# Minibinder variants against molybdopterin synthase subunit 1

A loop phenylalanine, directly after a pair of arginines, marks this site on bacterial molybdopterin synthase subunit 1. The site also takes in a short proline-bearing helix and a glycine pair near the C-terminus.

Target sequence: MPIKVRIPTPLRTLTNGSDEVTVEGKSVKEVIDNLEANYNGIKERLCDENGQIRRFINFYVNEEDIRFKDNQETRVNDGDQVSIVPAIAGGAKE

Starting minibinder, 94 residues: HLSREEKIEKIGRIIARSIRNVARFAKEEGDPKDVDAYLDYVALEFQEEMLEELGRPAEPSVLKSFVTALYEDYVAGKITEEEIKKKVEEAARQ

In silico complex, binder last:
Amino acid sequence: MPIKVRIPTPLRTLTNGSDEVTVEGKSVKEVIDNLEANYNGIKERLCDENGQIRRFINFYVNEEDIRFKDNQETRVNDGDQVSIVPAIAGGAKE
Amino acid sequence: HLSREEKIEKIGRIIARSIRNVARFAKEEGDPKDVDAYLDYVALEFQEEMLEELGRPAEPSVLKSFVTALYEDYVAGKITEEEIKKKVEEAARQ
């Protein structure tokens, strides 16, 4: 199965209104690159000019924050869910 | 189902919390470029909530100016989070 990516409210314009998309990838970095390949401009919102994920954006692989794993090199397997959560995405509590 | 006033209060709560979160991020991380990009996200969230809850389109640049001014007042100690909520509700009501 491809990777499911949860799209936060601020980015939904870039994904045609969708709050969930699917892409291929074996790492968070590949998922980001493949998101950009399908949704032009999304990488600029997720990463700074040096290609690093913006510090106010949290990435989760199956509810685990990648900052406590391998950051962009974090492995992603088929059927995994990647969640993109800016600190502003939530009225929701975990 | 939420009433119109309940939707306005919801928007006020979400945006006030988001501005507080930008302030916390700014104090902890400190990078002005990231703070500005984070405020962009607050404006986009505000735009989406206005459209979804109230059916009202709004220009992101107008919302960016509005939330940035509130953020600056908040970090300067001129207004509280509750005052932000009320100002956002007032703007959403108009």

All structures and outcomes here come from computed models of the interface, not from measurement. Each variant is built on and compared with the reference, the best design up to that point.

## 1. p.Tyr41Met

Judged against the reference, the p.Tyr41Met variant's predicted hold is neither firmer nor looser. In binder helix 2, Tyr41 lies against target Pro10, Leu11, Arg45, Phe56, Ile57 and Pro86 and hydrogen-bonds to the Arg45 backbone. Methionine gives up Arg45 and Ile57 but keeps the rest, suggesting that covering this nonpolar patch matters most. The reference keeps tyrosine.

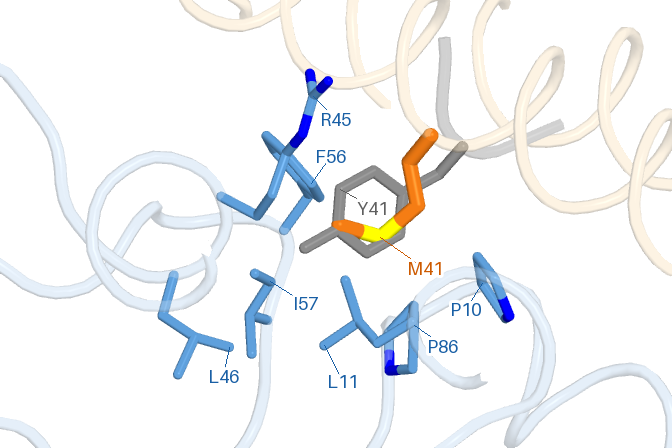
Close-up of p.Tyr41Met, with the old side chain gray, the new one orange and target residues, including Pro10, Leu11 and Phe56, blue. Each close-up shows one of several predicted models, with close polar atoms joined by dashes; the text goes by what most predictions agree on, which may be fewer bonds.

## 2. p.Glu45Tyr

The change p.Glu45Tyr is predicted to make a tighter binder. Glu45, in binder helix 2, only grazes target Pro10 and Ile88, whereas tyrosine rests against both and reaches Thr9. The ring plausibly buries more nonpolar surface. This variant becomes the reference.

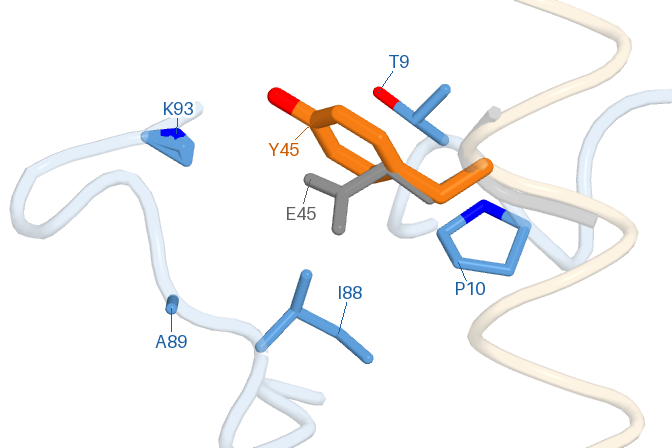
The p.Glu45Tyr change beside target Thr9, Pro10 and Ile88.

## 3. p.Asp34Leu

The p.Asp34Leu variant's affinity is estimated to be far lower than the reference's. Asp34, early in binder helix 2, forms a salt bridge with target Arg54. Leucine cannot pair with that charge, a likely cause, though the variant has no reliable modelled placement to inspect. Asp34 stays.

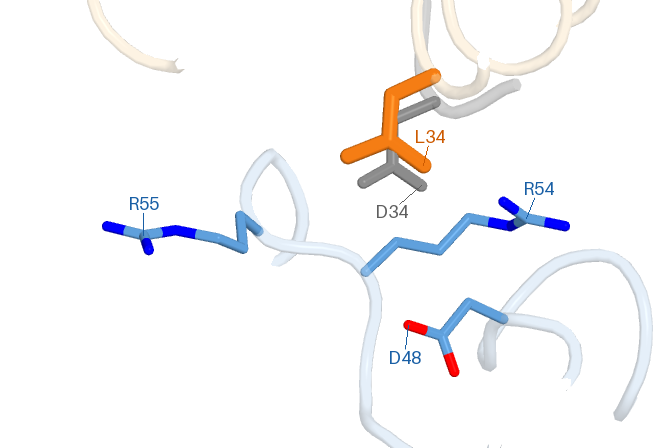
The p.Asp34Leu variant laid onto the reference pose, near target Asp48, Arg54 and Arg55.

## 4. p.Tyr41Val

Versus the reference, p.Tyr41Val is predicted to bind far worse. No dependable bound arrangement emerges. Short, branched valine probably cannot span target Pro10, Leu11, Phe56 and Pro86 as tyrosine and methionine do, and it suits a helix less well. The change is dropped.

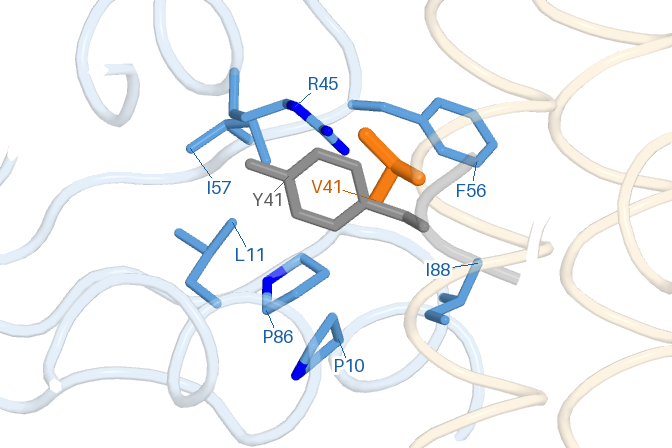
The p.Tyr41Val change among target Pro10, Leu11, Phe56 and Pro86.

## 5. p.Tyr38Ala

The computed effect of p.Tyr38Ala on binding is strongly favorable. Tyr38, in binder helix 2, contacts target Phe56, Ala87 and Ile88 and hydrogen-bonds to the Ala87 backbone; alanine retains only Phe56. Binder Tyr45 also loses target Thr9, but helix 1 gains a hold on the target's tail: binder Ile14 meets Gly91 and Ala92, and binder Arg17 meets Gly90. Removing the ring may give the tail room to settle there. This variant becomes the reference.

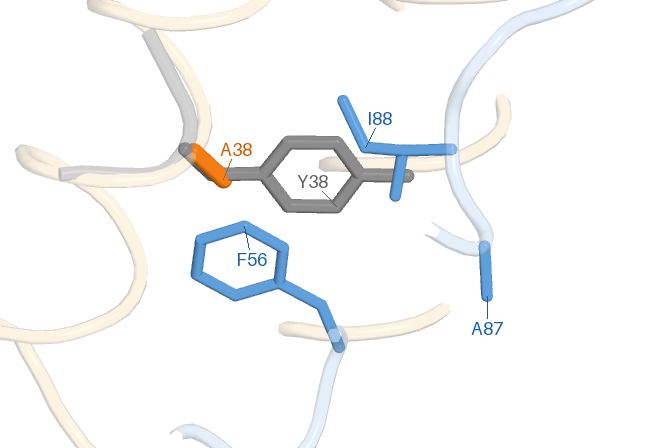
The p.Tyr38Ala change next to target Phe56, Ala87 and Ile88.

## 6. p.Asp34Glu/p.Tyr41Met/p.Tyr45Glu

The p.Asp34Glu/p.Tyr41Met/p.Tyr45Glu variant is expected to bind more strongly. Binder Glu34 preserves the salt bridge to target Arg54, despite lying near the like-charged Asp48. Binder Met41 trades target Arg45 for Ile88. Binder Glu45 gives up tyrosine's contacts with Pro86 and Ala92 but hydrogen-bonds to the target backbone at Gly90 and Gly91, which it does not do in the starting design.

In binder helix 1, Ser18 moves its backbone bond from target Ala89 to Gly90, and Asn21 gains one to Ile88. A better-anchored tail may explain the gain, but no single change can be credited. All three carry forward.

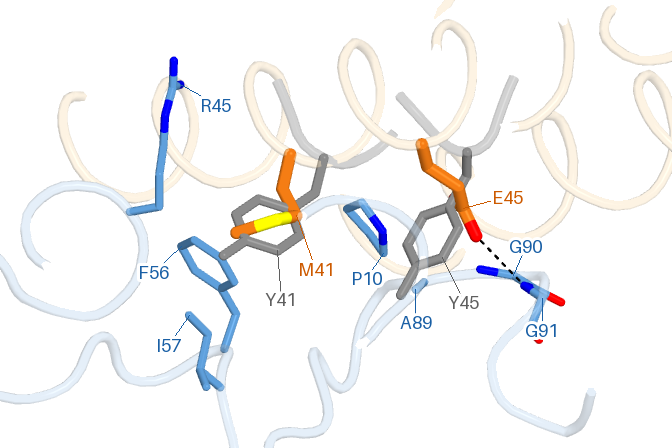
The p.Tyr41Met/p.Tyr45Glu changes with target Pro10, Phe56, Gly90 and Gly91.

## 7. p.Asn21Lys/p.Glu45Ala/p.Glu48Ala

Judged against the reference, the modelled hold of p.Asn21Lys/p.Glu45Ala/p.Glu48Ala is about as firm. Binder Lys21, Ala45 and Ala48 still touch target Ile88, Pro10 and Thr9 respectively, but the hydrogen bonds at these positions vanish, and helix 1 loses target Gly90. A new salt bridge from binder Asp40 to target Arg45 and a hydrogen bond from binder Gln47 to target Thr13 may compensate. The reference stands.

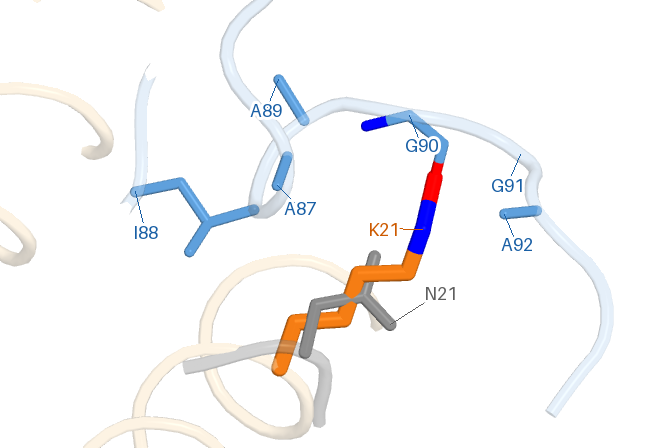
The p.Asn21Lys change alongside target Ala87 through Ala92.

## 8. p.Glu34Leu/p.Asp40Ala/p.Leu44Thr

Together, p.Glu34Leu/p.Asp40Ala/p.Leu44Thr are predicted to make a far looser binder. In the reference, binder Glu34 pairs with target Arg54, Asp40 skims target Arg45, and Leu44 covers target Pro10 and Arg45. The variant cannot be placed with confidence. Leu34 could be enough to explain this, given variant 3, but the other changes may contribute. None is kept.

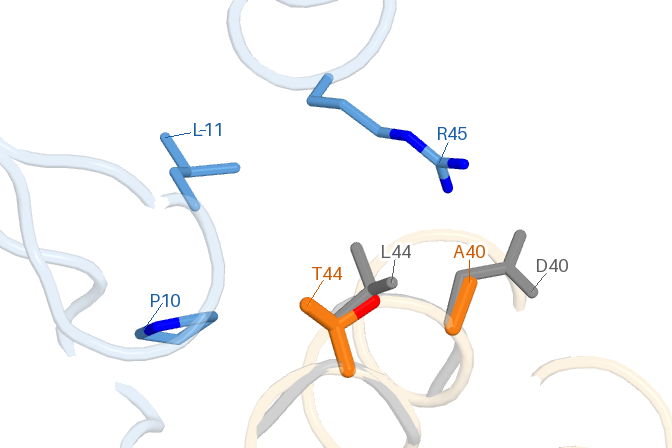
The p.Asp40Ala/p.Leu44Thr changes laid onto the reference pose, by target Pro10, Leu11 and Arg45.

## 9. p.Glu45Arg

The p.Glu45Arg variant's affinity is estimated to be lower than the reference's. Arginine contacts target Thr9 and Pro10 and bonds to the Ala89 backbone instead of Gly90 and Gly91. Binder Ile14 and Arg17 also lose touch with the glycine pair, suggesting a less secure tail. Glu45 stays.

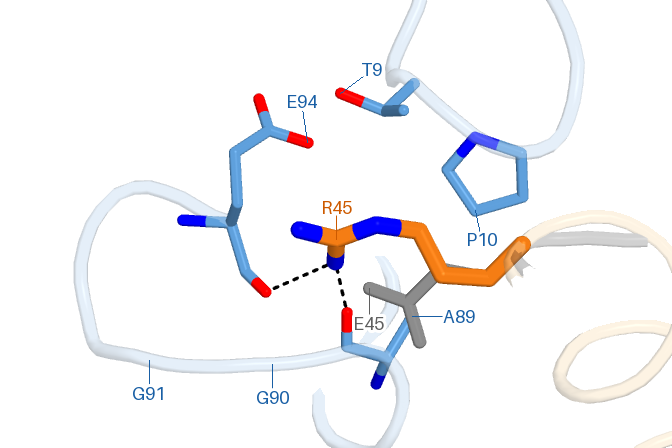
The p.Glu45Arg change with target Thr9, Pro10 and Ala89 through Gly91.

## 10. p.Ile14Gln/p.Phe25Val/p.Met41Ser

Versus the reference, p.Ile14Gln/p.Phe25Val/p.Met41Ser is computed to bind far worse. Beforehand, binder Ile14 meets the target's glycine pair, Phe25 leans on target Arg55 and Phe56, and Met41 fills the nonpolar patch. Smaller or more polar replacements probably strip away too much hydrophobic contact, but with no trustworthy model of the complex, their shares are unknown. The set is dropped.

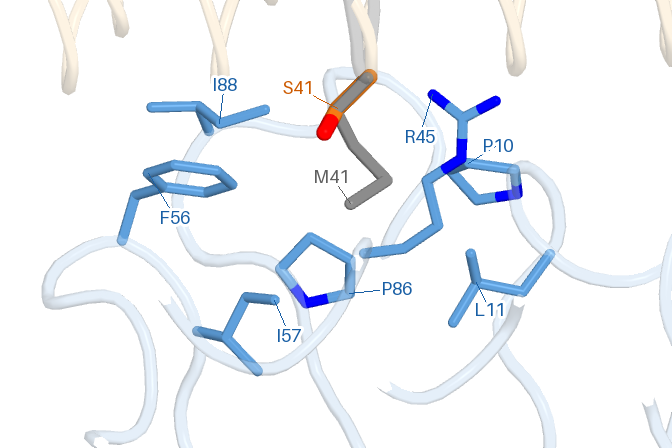
The p.Met41Ser change laid onto the reference pose, among target Pro10, Leu11, Phe56 and Pro86.

## 11. p.Ala37Asp

The predicted effect of p.Ala37Asp on binding is detrimental. In binder helix 2, aspartate keeps alanine's contacts with target Arg54 and Phe56 and adds a salt bridge to Arg54. However, binder Glu34 switches from Arg54 to Arg55, and binder Lys33 loses its bridge to target Glu49. The new charge seems to disrupt existing pairings. Ala37 stays.

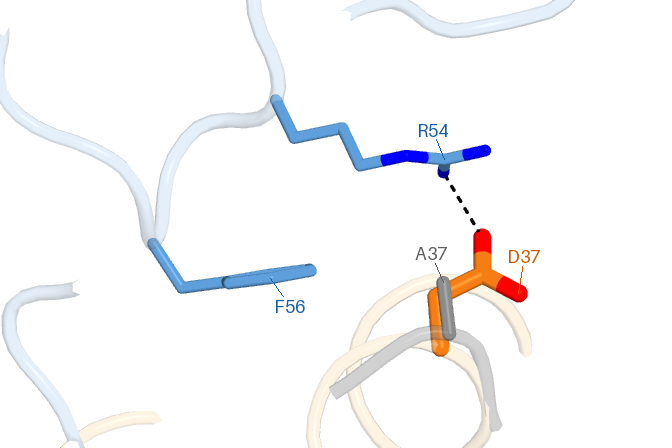
The p.Ala37Asp change beside target Arg54 and Phe56.

## 12. p.Asp40Trp

The p.Asp40Trp variant is expected to bind about as strongly as the reference. Binder Asp40 only brushes target Arg45, while tryptophan lies against it. The large ring finds no other partner, as might be expected at a tolerant edge of the interface. Asp40 stays.

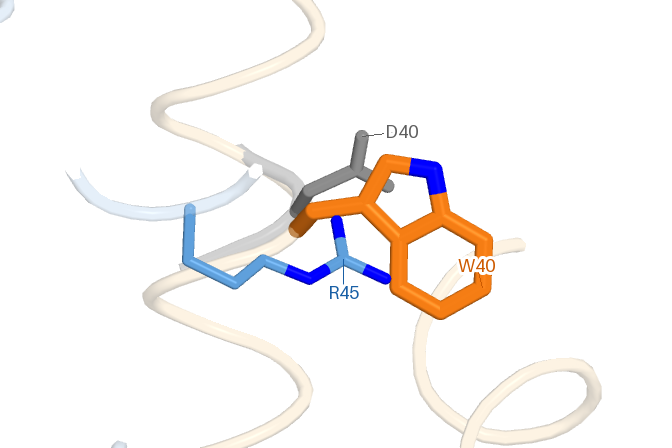
The p.Asp40Trp change next to target Arg45.

## 13. p.Asn21Asp/p.Phe25Tyr/p.Glu29Lys

Judged against the reference, the predicted hold of p.Asn21Asp/p.Phe25Tyr/p.Glu29Lys is far looser. Binder Asp21 lacks asparagine's bond to the target Ile88 backbone, and Tyr25 leaves target Phe56 and scarcely reaches Arg55. Lys29, in a binder loop, replaces a salt bridge to Arg55 with a like charge. Helix 1 also loses the target's glycine pair. These losses together apparently outweigh a new bridge from binder Asp40 to target Arg45. The reference stands.

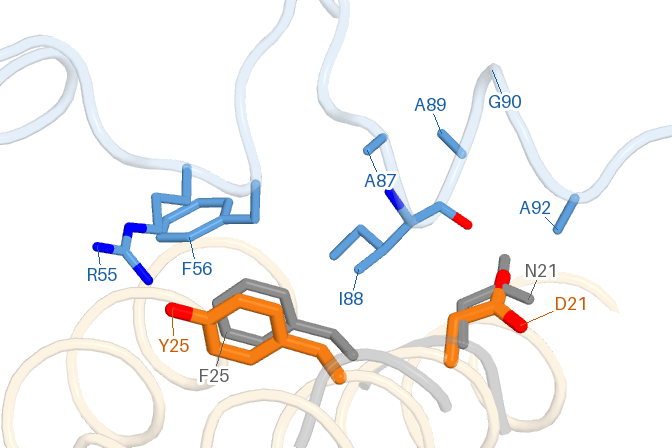
The p.Asn21Asp/p.Phe25Tyr changes with target Arg55, Phe56 and Ile88.

## 14. p.Pro32Glu/p.Glu45Gly/p.Ile84Ala

As modelled, p.Pro32Glu/p.Glu45Gly/p.Ile84Ala makes a looser binder. Binder positions 32 and 84 make no consistent target contact before or after. Gly45 loses the bonds to target Gly90 and Gly91 and hardly meets Pro10. That loss may matter more than new links from binder Glu34 to the target Arg55 backbone and from Asp40 to target Arg45, though effects on the binder's fold are also possible. None is kept.

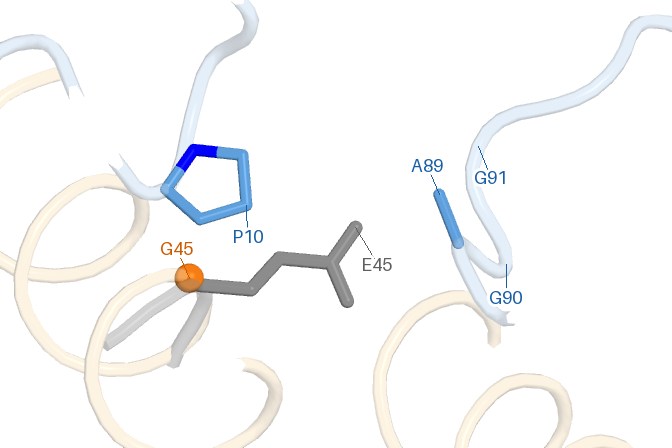
The p.Glu45Gly change near target Pro10, Ala89, Gly90 and Gly91.

## 15. p.Glu45Ala

The p.Glu45Ala variant's affinity is estimated to be lower than the reference's. Alanine keeps target Pro10 but loses Ala89 and the bonds to the glycine pair. Binder Arg17 also loses target Gly90, Asn21 its bond to Ile88, and Met41 its contact with Pro86. Glu45 appears to steady the tail in this reference, implying that the accompanying changes in variant 7 offset its loss. Glu45 stays.

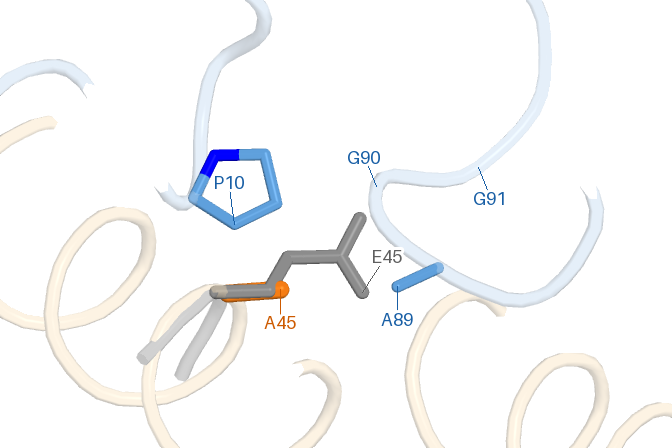
The p.Glu45Ala change facing target Pro10, Ala89, Gly90 and Gly91.

## 16. p.Ser18Met/p.Glu48Ala/p.Pro60Leu

Versus the reference, p.Ser18Met/p.Glu48Ala/p.Pro60Leu is predicted to bind better. Binder Met18 exchanges serine's bond to target Gly90 for nonpolar contact with Ile88 and Ala89. Ala48 keeps target Thr9 but loses the bond to Thr13, and Leu60, in binder helix 3, just grazes target Arg45.

Binder Arg17 and Asn21 gain bonds to the target backbone at Ala89 and Gly90 respectively, and Asp40 pairs with target Arg45. Meanwhile binder Ile14 leaves the glycine pair and Glu45 leaves Ala89. The tail may sit better along helix 1, though no change is tested alone. All three carry forward.

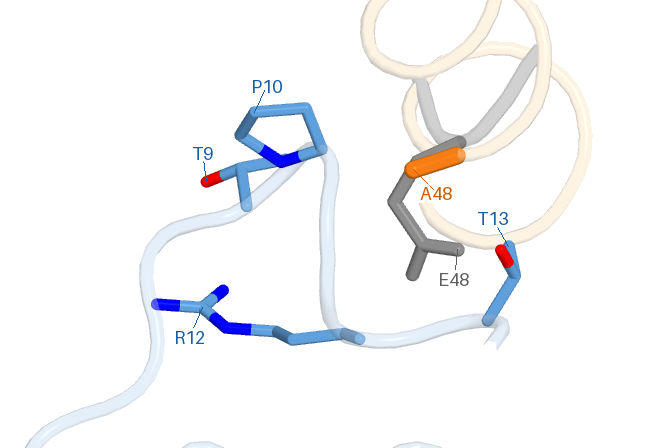
The p.Glu48Ala change with target Thr9, Pro10, Arg12 and Thr13.

## The resulting design and the target's preferences

Variant 16 is the best overall, ranking far above the start in predicted binding, with a confidently modelled interface. It differs from the start by p.Ser18Met/p.Asp34Glu/p.Tyr38Ala/p.Tyr41Met/p.Glu48Ala/p.Pro60Leu.

Final sequence: HLSREEKIEKIGRIIARMIRNVARFAKEEGDPKEVDAALDMVALEFQAEMLEELGRPAELSVLKSFVTALYEDYVAGKITEEEIKKKVEEAARQ

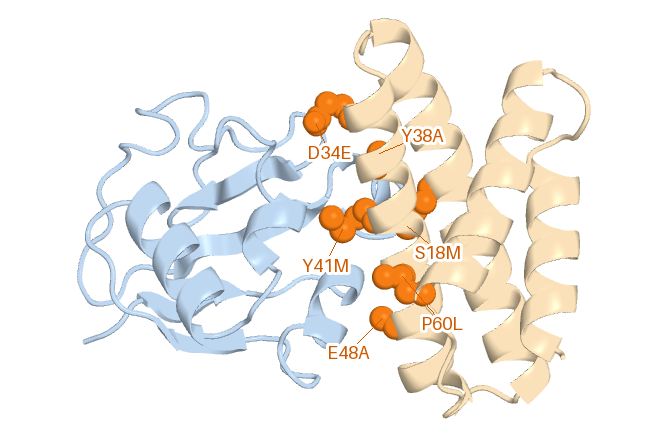
The whole final complex, target pale blue and binder pale orange, with side chains that differ from the start as orange spheres.

The predictions favor a nonpolar center: methionine or tyrosine at binder position 41 across target Pro10, Leu11, Phe56 and Pro86, flanked by binder Phe25 and Leu44, both changed only in combinations. Beside target Phe56, they prefer alanine to tyrosine at binder position 38 and to aspartate at 37.

Around this center they favor complementary charges, most clearly an acid at binder position 34 for target Arg54. The final model also pairs binder Glu29, Lys33, Asp40 and Glu52 with target Arg55, Glu49, Arg45 and Arg12 respectively.

Along the target's tail, the favored design offers nonpolar contact from binder Met18 and Val22 and backbone hydrogen bonds from Arg17 and Asn21. Binder position 45 depends on context: tyrosine outranks glutamate at the start, while glutamate outranks arginine and alanine once the tail is engaged.

The predictions argue against a short side chain at 41, leucine at 34, and extra charges that compete with existing salt bridges.